Reshaping a nanobody against a MarR family regulator

The starting design is a 122-residue nanobody that sits against a helical patch of its target, a MarR family transcriptional regulator from Novosphingobium, using all three CDR loops and part of its framework. Every structure and binding verdict here comes from prediction, and none has been measured. Residues are numbered sequentially along each chain, without an antibody numbering scheme.

Target sequence: MGKAGRAAGRFEVVMDNPFLNFPGYLLRRAASARLAQLAQYLEPLGVGVSEASILVLIGHNPGISQAECGRMLSIQRPNLNPVIHRFINRGLLVTTKGVGRVQCLRLSEEGSALVAQIEAVFAAQEERIYAAVPEHLRDDLVPVLRALWCP

Starting nanobody: QVQLQESGGGLVQAGGSLRLSCAASGNTDNILLMGWYRQAPGKEREFVASIGDGGSTVYADSVKGRFTISRDNAKNTVYLQMNSLKPEDTAVYYCAVLQIPSSPSGKTGLYWGQGTQVTVSS

The nanobody's CDR1 residues Leu32 and Leu33 cover a largely nonpolar surface formed by the target's Tyr41, Ala120, Val121 and Ala124, with Leu32 also reaching Arg128. From the framework, Tyr37 hydrogen bonds to the target's Gln117, and Phe47 rests on Ala116 and Gln117. In CDR2, Asp53 forms a salt bridge with the target's Arg128 while lying near the like-charged Glu127, to which the binder's Gly54, Gly55 and Ser56 all hydrogen bond. CDR3 lies over the target's Gln40, Tyr41 and Pro44. Each round makes one or more replacements in the baseline, the best design so far, and is judged against it.

What happens with p.Asp53Asn, in CDR2? Computed binding goes down sharply, and the model can no longer place the nanobody with confidence. Asparagine is about the size of aspartate but neutral, so it would remove both the repulsion from the target's Glu127 and the salt bridge to Arg128. The result suggests that the attraction is worth more than the repulsion costs.

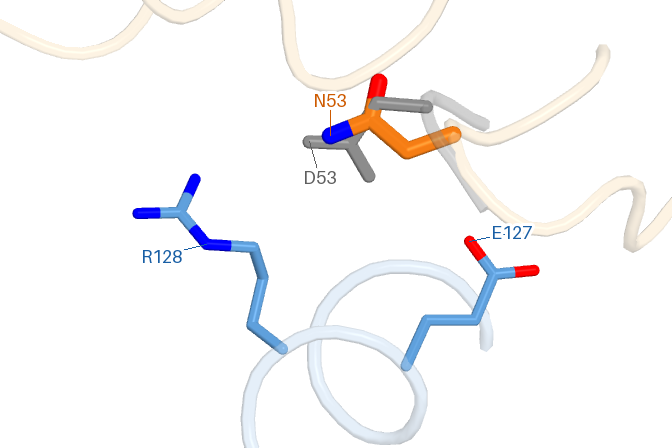
The p.Asp53Asn site beside target Glu127 and Arg128, with the old side chain gray, the new one orange and target residues blue. Here and below, any dashes link polar atoms that lie close in one sampled model; the description keeps to bonds found in a majority of the models.

How does p.Ser102Arg, in CDR3, compare? It is predicted to be harmless, with no real gain either. Neither the serine nor the arginine keeps a steady contact with the target, so the added length and charge seem to have nothing to act on. Elsewhere the binder's Asn30 picks up a hydrogen bond to the target's Arg128, but the baseline stays as it is.

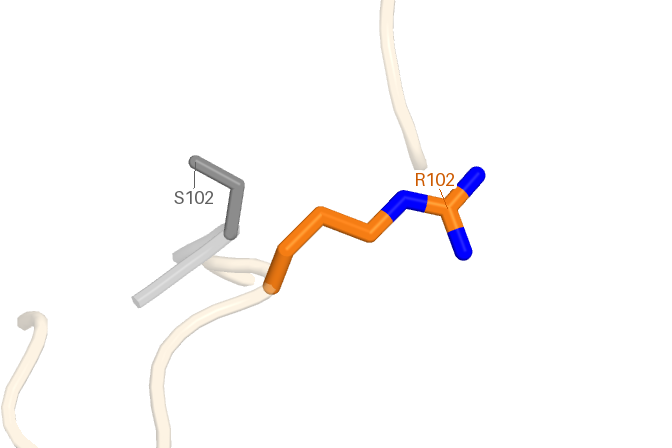
A close-up of p.Ser102Arg, with no target residue near enough to be drawn.

Back at position 53, what does p.Asp53Glu do? The nanobody is more likely to bind, by the model, and this becomes the baseline. Glutamate keeps the salt bridge to the target's Arg128, the close approach of like charges with Glu127 disappears, and a backbone hydrogen bond to Glu127 forms. One extra methylene probably lets the carboxylate reach the arginine while avoiding the neighbouring acid. Taken with the asparagine result, this suggests that both charge and reach matter here.

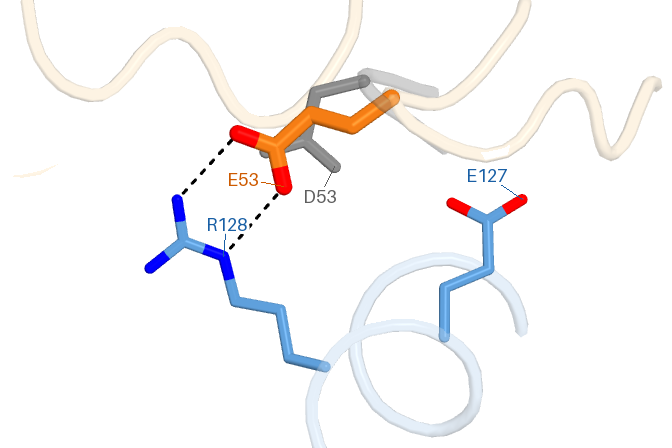
The p.Asp53Glu replacement with target Glu127 and Arg128.

What follows from p.Gly54Asp/p.Gly55Tyr/p.Leu110Glu, which alters CDR2 and CDR3 together? The combination is predicted to be very harmful and leaves no reliable pose. In the baseline both glycines make backbone hydrogen bonds to the target's Glu127, while the binder's Leu110 only grazes Pro44. Side chains in place of glycine could distort the loop, and Asp54 would bring a negative charge toward Glu127, but the blame cannot be divided among the three replacements.

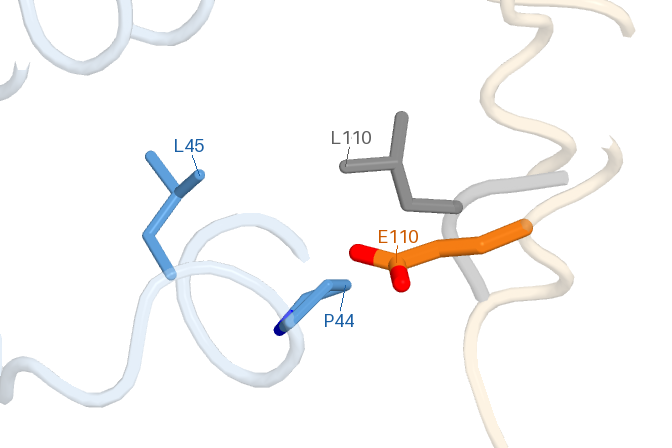
The p.Leu110Glu replacement, laid onto the earlier design's pose, near target Pro44 and Leu45.

Does p.Ser56Arg, further along CDR2, change the picture? Computed binding drops steeply, and no dependable complex emerges. Ser56 nestles against the target's Glu127 and hydrogen bonds to it through both backbone and side chain. Although arginine complements glutamate in charge, it is probably too long to stand in for a small hydroxyl at such close range.

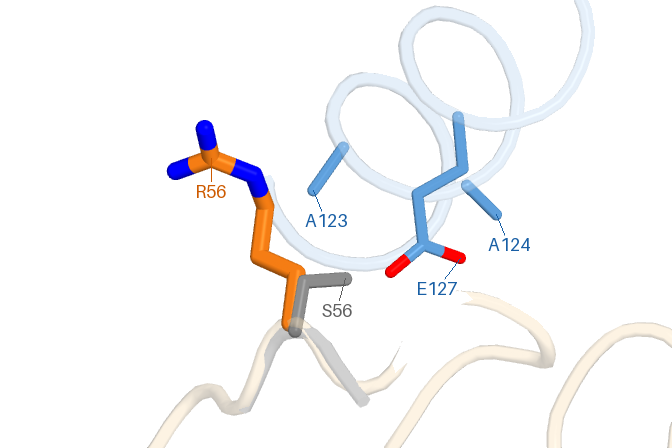
The p.Ser56Arg replacement, overlaid on the earlier design's pose, with target Ala123, Ala124 and Glu127.

What comes of p.Ile100Val, in CDR3? This one is predicted to be helpful, and it joins Glu53 in the baseline. Valine leans on the target's Tyr41 just as isoleucine does, so the differences lie nearby. The binder's Pro104 and Gly106 gain backbone hydrogen bonds to the target's Gln40, and Leu98 settles onto Pro44, while Thr108 gives up its packing against Gln40. Removing a methyl group may let the loop lie more comfortably along the helix.

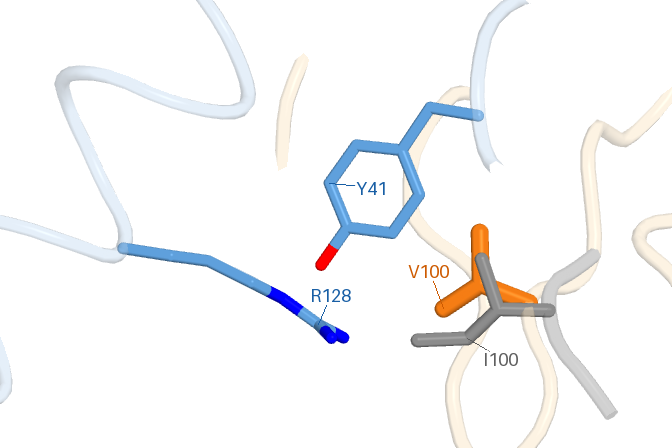
The p.Ile100Val replacement with target Tyr41 and Arg128.

Where does p.Leu33Ile/p.Val100Leu/p.Thr108Ser leave the design? It is far less likely to bind, by the model, which finds no convincing pose. All three positions touch the target in the baseline: Leu33 covers Ala120, Val121 and Ala124, Val100 meets Tyr41, and Thr108 lies against Tyr41 and Pro44 with hydrogen bonds to Gln40 and Glu43. Each replacement is chemically mild, but shifting a branch point or dropping a methyl can spoil a close fit. Which of them matters is unresolved.

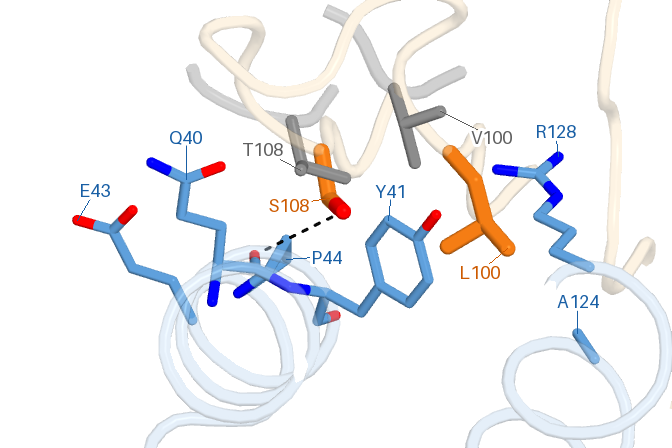
The p.Thr108Ser and p.Val100Leu replacements among target Gln40, Tyr41, Glu43, Pro44, Ala124 and Arg128.

What about p.Ser50Gln, at the start of CDR2? Computed binding falls a long way, with no trustworthy placement of the nanobody. Ser50 only brushes the target's Ala120, yet a light contact need not mean spare room. A plausible reading is that the longer glutamine crowds the helix where the two proteins come close.

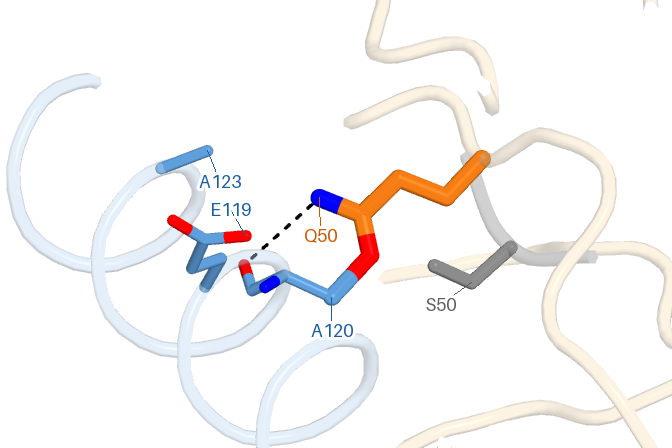
The p.Ser50Gln replacement facing target Glu119, Ala120 and Ala123.

How does the design respond to p.Thr108Tyr, in CDR3? The replacement is predicted to be severely harmful, and the pose becomes uncertain. Threonine fits against the target's Tyr41 and Pro44 and hydrogen bonds to the backbone of Gln40. Tyrosine also has a hydroxyl, but carries it at the far end of a bulky ring, which probably can neither fit this space nor make the same bond.

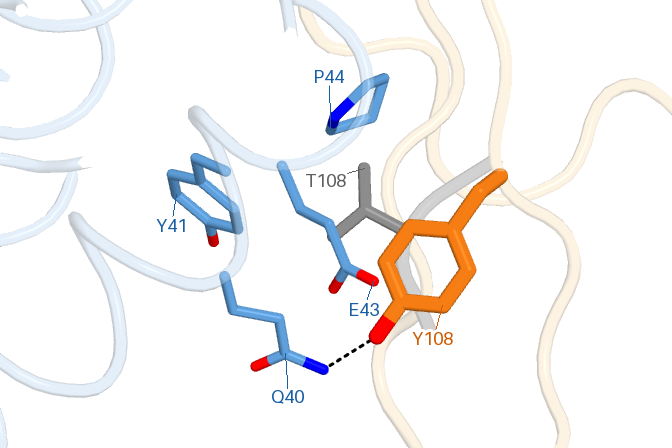
The p.Thr108Tyr replacement with target Gln40, Tyr41, Glu43 and Pro44.

Is anything different with p.Pro104Ser, in the middle of CDR3? Computed binding stays about level, and the baseline is kept. The proline's backbone hydrogen bond to the target's Gln40 is lost, and serine makes no lasting contact. The binder's Gly106 also lets go of Gln40, and Leu98 of Pro44. That so much can change at little predicted cost warns against treating every contact as essential.

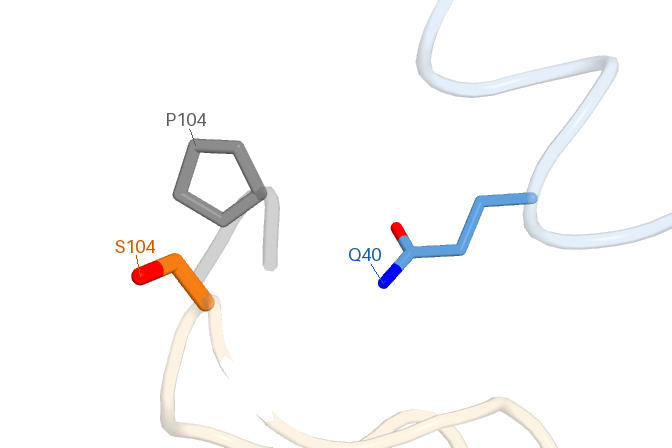
The p.Pro104Ser replacement near target Gln40.

Two residues along, what is the effect of p.Gly106Asp? By the model, the nanobody becomes much less likely to bind. Glycine makes a backbone hydrogen bond to the target's Gln40, whereas aspartate hardly reaches it, and the bond from the binder's Pro104 goes too. The previous round loses the same bonds harmlessly, so they cannot be the whole explanation. The loop may need glycine's flexibility, or the new charge may sit poorly near the target's Glu43.

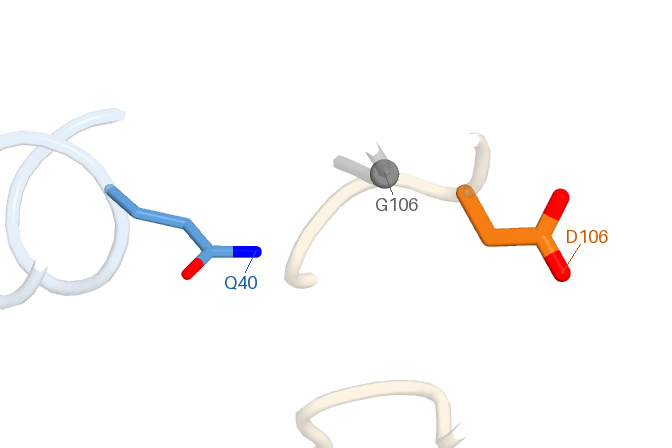
The p.Gly106Asp replacement near target Gln40.

What does p.Val58Tyr, at the end of CDR2, bring? Computed binding goes down by a wide margin. Valine rests on the target's Ala116 and Ala120, while tyrosine leaves Ala116 and spreads over Glu119, Ala120 and Ala123. Meanwhile the binder's Glu53 and Gly55 lose backbone hydrogen bonds to Glu127, and Pro104 loses its bond to Gln40. The ring seems to win its broader contact by nudging the rest of the nanobody out of position.

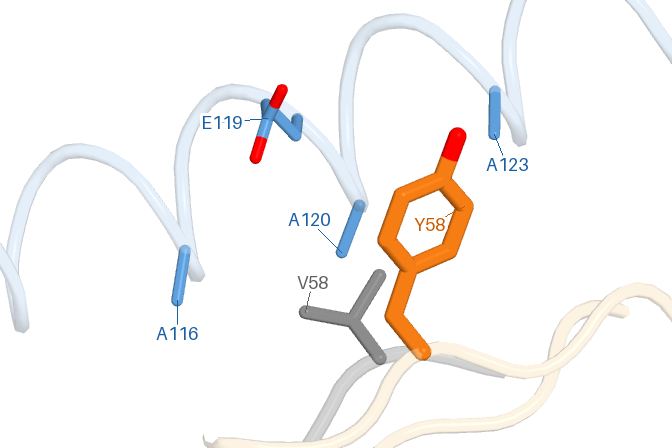
The p.Val58Tyr replacement against target Ala116, Glu119, Ala120 and Ala123.

And how does p.Ser50Ala/p.Gly54Lys/p.Val100Lys fare? The set is predicted to be strongly harmful, with no settled pose. It removes a hydroxyl near the target's Ala120, replaces a glycine whose backbone bonds to Glu127, and puts a charge where valine meets Tyr41. Lys100 could also be repelled by the target's nearby Arg128, though no replacement here is tested alone.

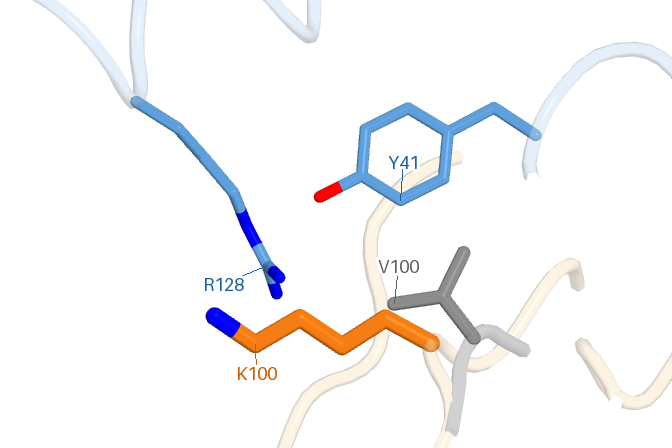
The p.Val100Lys replacement, placed on the earlier design's pose, with target Tyr41 and Arg128.

What is the result of p.Gly52Ser/p.Lys107Arg/p.Thr108Ser, spanning CDR2 and CDR3? Computed binding goes up, and all three pass into the baseline. Where Gly52 scarcely meets the target, Ser52 lies against Ala124 and hydrogen bonds to Glu127, although the binder's Glu53, Gly55 and Ser56 lose their backbone bonds to that glutamate. Arg107 turns the lysine's glancing contact with the target's Glu43 into a salt bridge. Ser108 keeps the hydrogen bond to the Gln40 backbone and the contact with Pro44, but not those with Tyr41 and Glu43.

The new polar pairings are plausible sources of the gain, but none can be credited alone. Ser108 also appears in the earlier combination with Ile33 and Leu100, a reminder that a group's outcome says little about any one member.

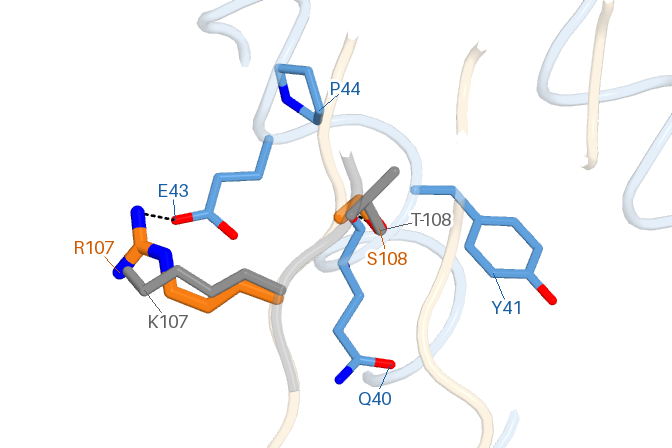
The p.Thr108Ser and p.Lys107Arg replacements with target Gln40, Tyr41, Glu43 and Pro44.

Turning to CDR1, what does p.Leu32Val do? The model rates the nanobody far less likely to bind. Leucine spans the target's Tyr41, Ala124 and Arg128, whereas the shorter valine reaches only Tyr41. The binder's Ser103, Pro104 and Gly106 lose their backbone hydrogen bonds to Gln40, and new bonds from Ser56 to Glu127 do not make up the difference. Position 32 appears to need enough length to bridge the two helices.

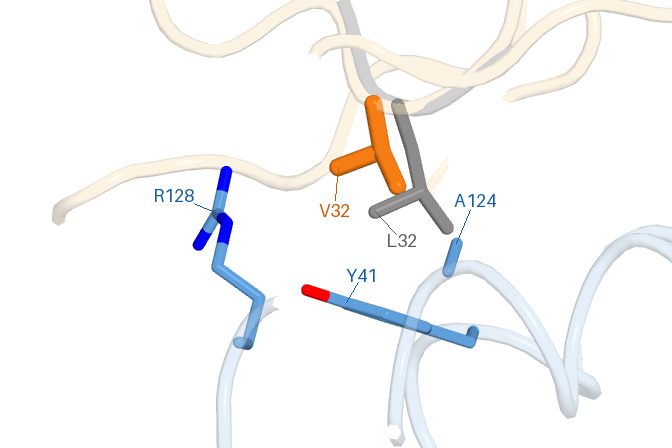
The p.Leu32Val replacement with target Tyr41, Ala124 and Arg128.

What happens under p.Leu32Ile/p.Pro104Leu/p.Arg107Ser? Together they are predicted to be harmless but no better, so none is carried forward. Ile32 loses the target's Arg128 yet still touches Tyr41 and Ala124, in keeping with the bridging idea. Leu104 keeps the backbone bond to Gln40 and adds packing on the target's Ala33, Ala36 and Gln37, while Ser107 gives up the salt bridge to Glu43. Elsewhere the binder's Asn30 bonds to Arg128, and Glu53 comes near the like-charged Glu127. Gains and losses may be cancelling.

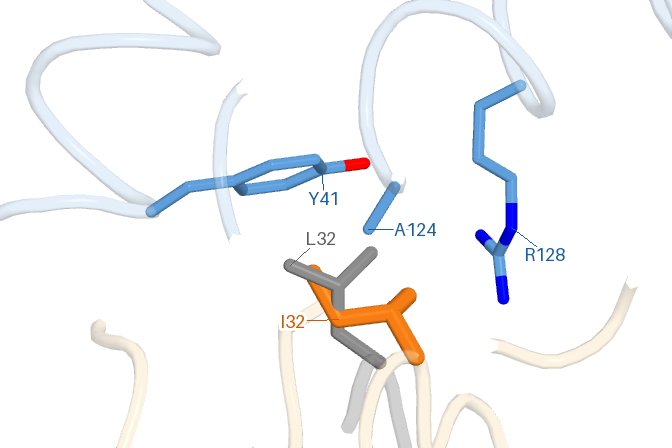
The p.Leu32Ile replacement with target Tyr41, Ala124 and Arg128.

How does p.Pro101Asp, in CDR3, turn out? Computed binding goes down, though less steeply than with the other harmful replacements. The proline barely meets the target's Gln40, and aspartate makes a backbone hydrogen bond to it, but the binder's Ser103, Pro104 and Gly106 all lose theirs. Proline's rigid ring may help shape the loop, a job that aspartate would do poorly.

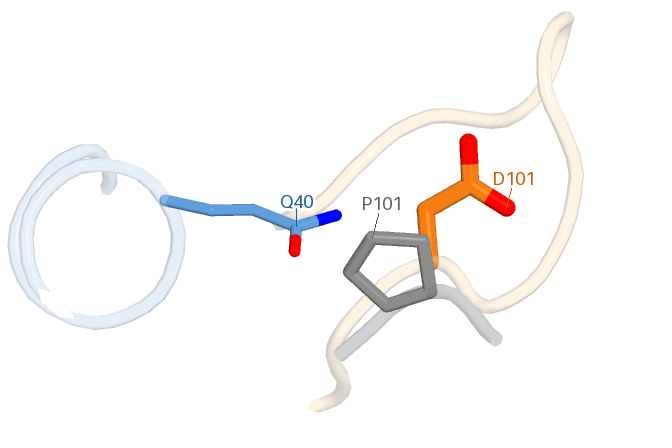
The p.Pro101Asp replacement near target Gln40.

The best design overall therefore carries p.Gly52Ser/p.Asp53Glu/p.Ile100Val/p.Lys107Arg/p.Thr108Ser. By the model it is far more likely to bind than the starting nanobody, and its interface is predicted with confidence.

Final nanobody: QVQLQESGGGLVQAGGSLRLSCAASGNTDNILLMGWYRQAPGKEREFVASISEGGSTVYADSVKGRFTISRDNAKNTVYLQMNSLKPEDTAVYYCAVLQVPSSPSGRSGLYWGQGTQVTVSS

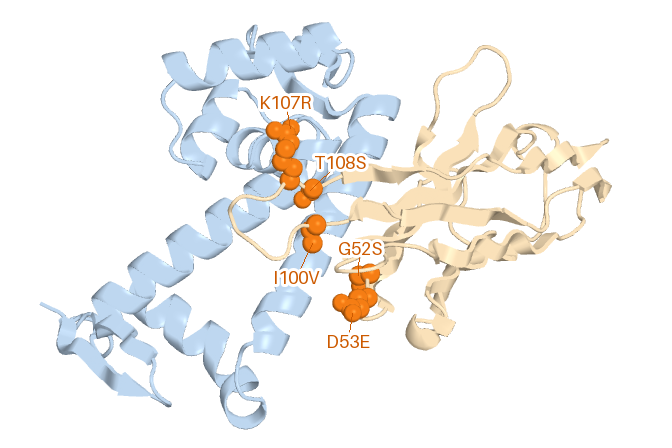
The whole final complex, with the target pale blue, the binder pale orange and the side chains that differ from the start as orange spheres.

Against this target, the predictions favor a closely fitted nonpolar centre. That means a leucine-sized side chain at binder position 32 to link the target's Tyr41 and Ala124, Leu33 over Ala120, Val121 and Ala124, and compact valines at 58 and 100. The framework's Tyr37 and Phe47 hold the target's Gln117, and Leu98 covers Pro44, although these three are never varied.

Around that centre, the predictions favor an acid at binder position 53, preferably glutamate, for the target's Arg128, and small residues such as Ser52, Gly54 and Ser56 around Glu127. In CDR3 they favor keeping Pro101 and Gly106 in the loop that runs along the target's Gln40, with serine or threonine at 108 and, less certainly, Arg107 facing Glu43. Positions 102 and 104 appear tolerant. The modelled results argue against bulky side chains at 50, 56, 58 and 108, against shortening 32 or neutralising 53, and against aspartate at 101 or 106.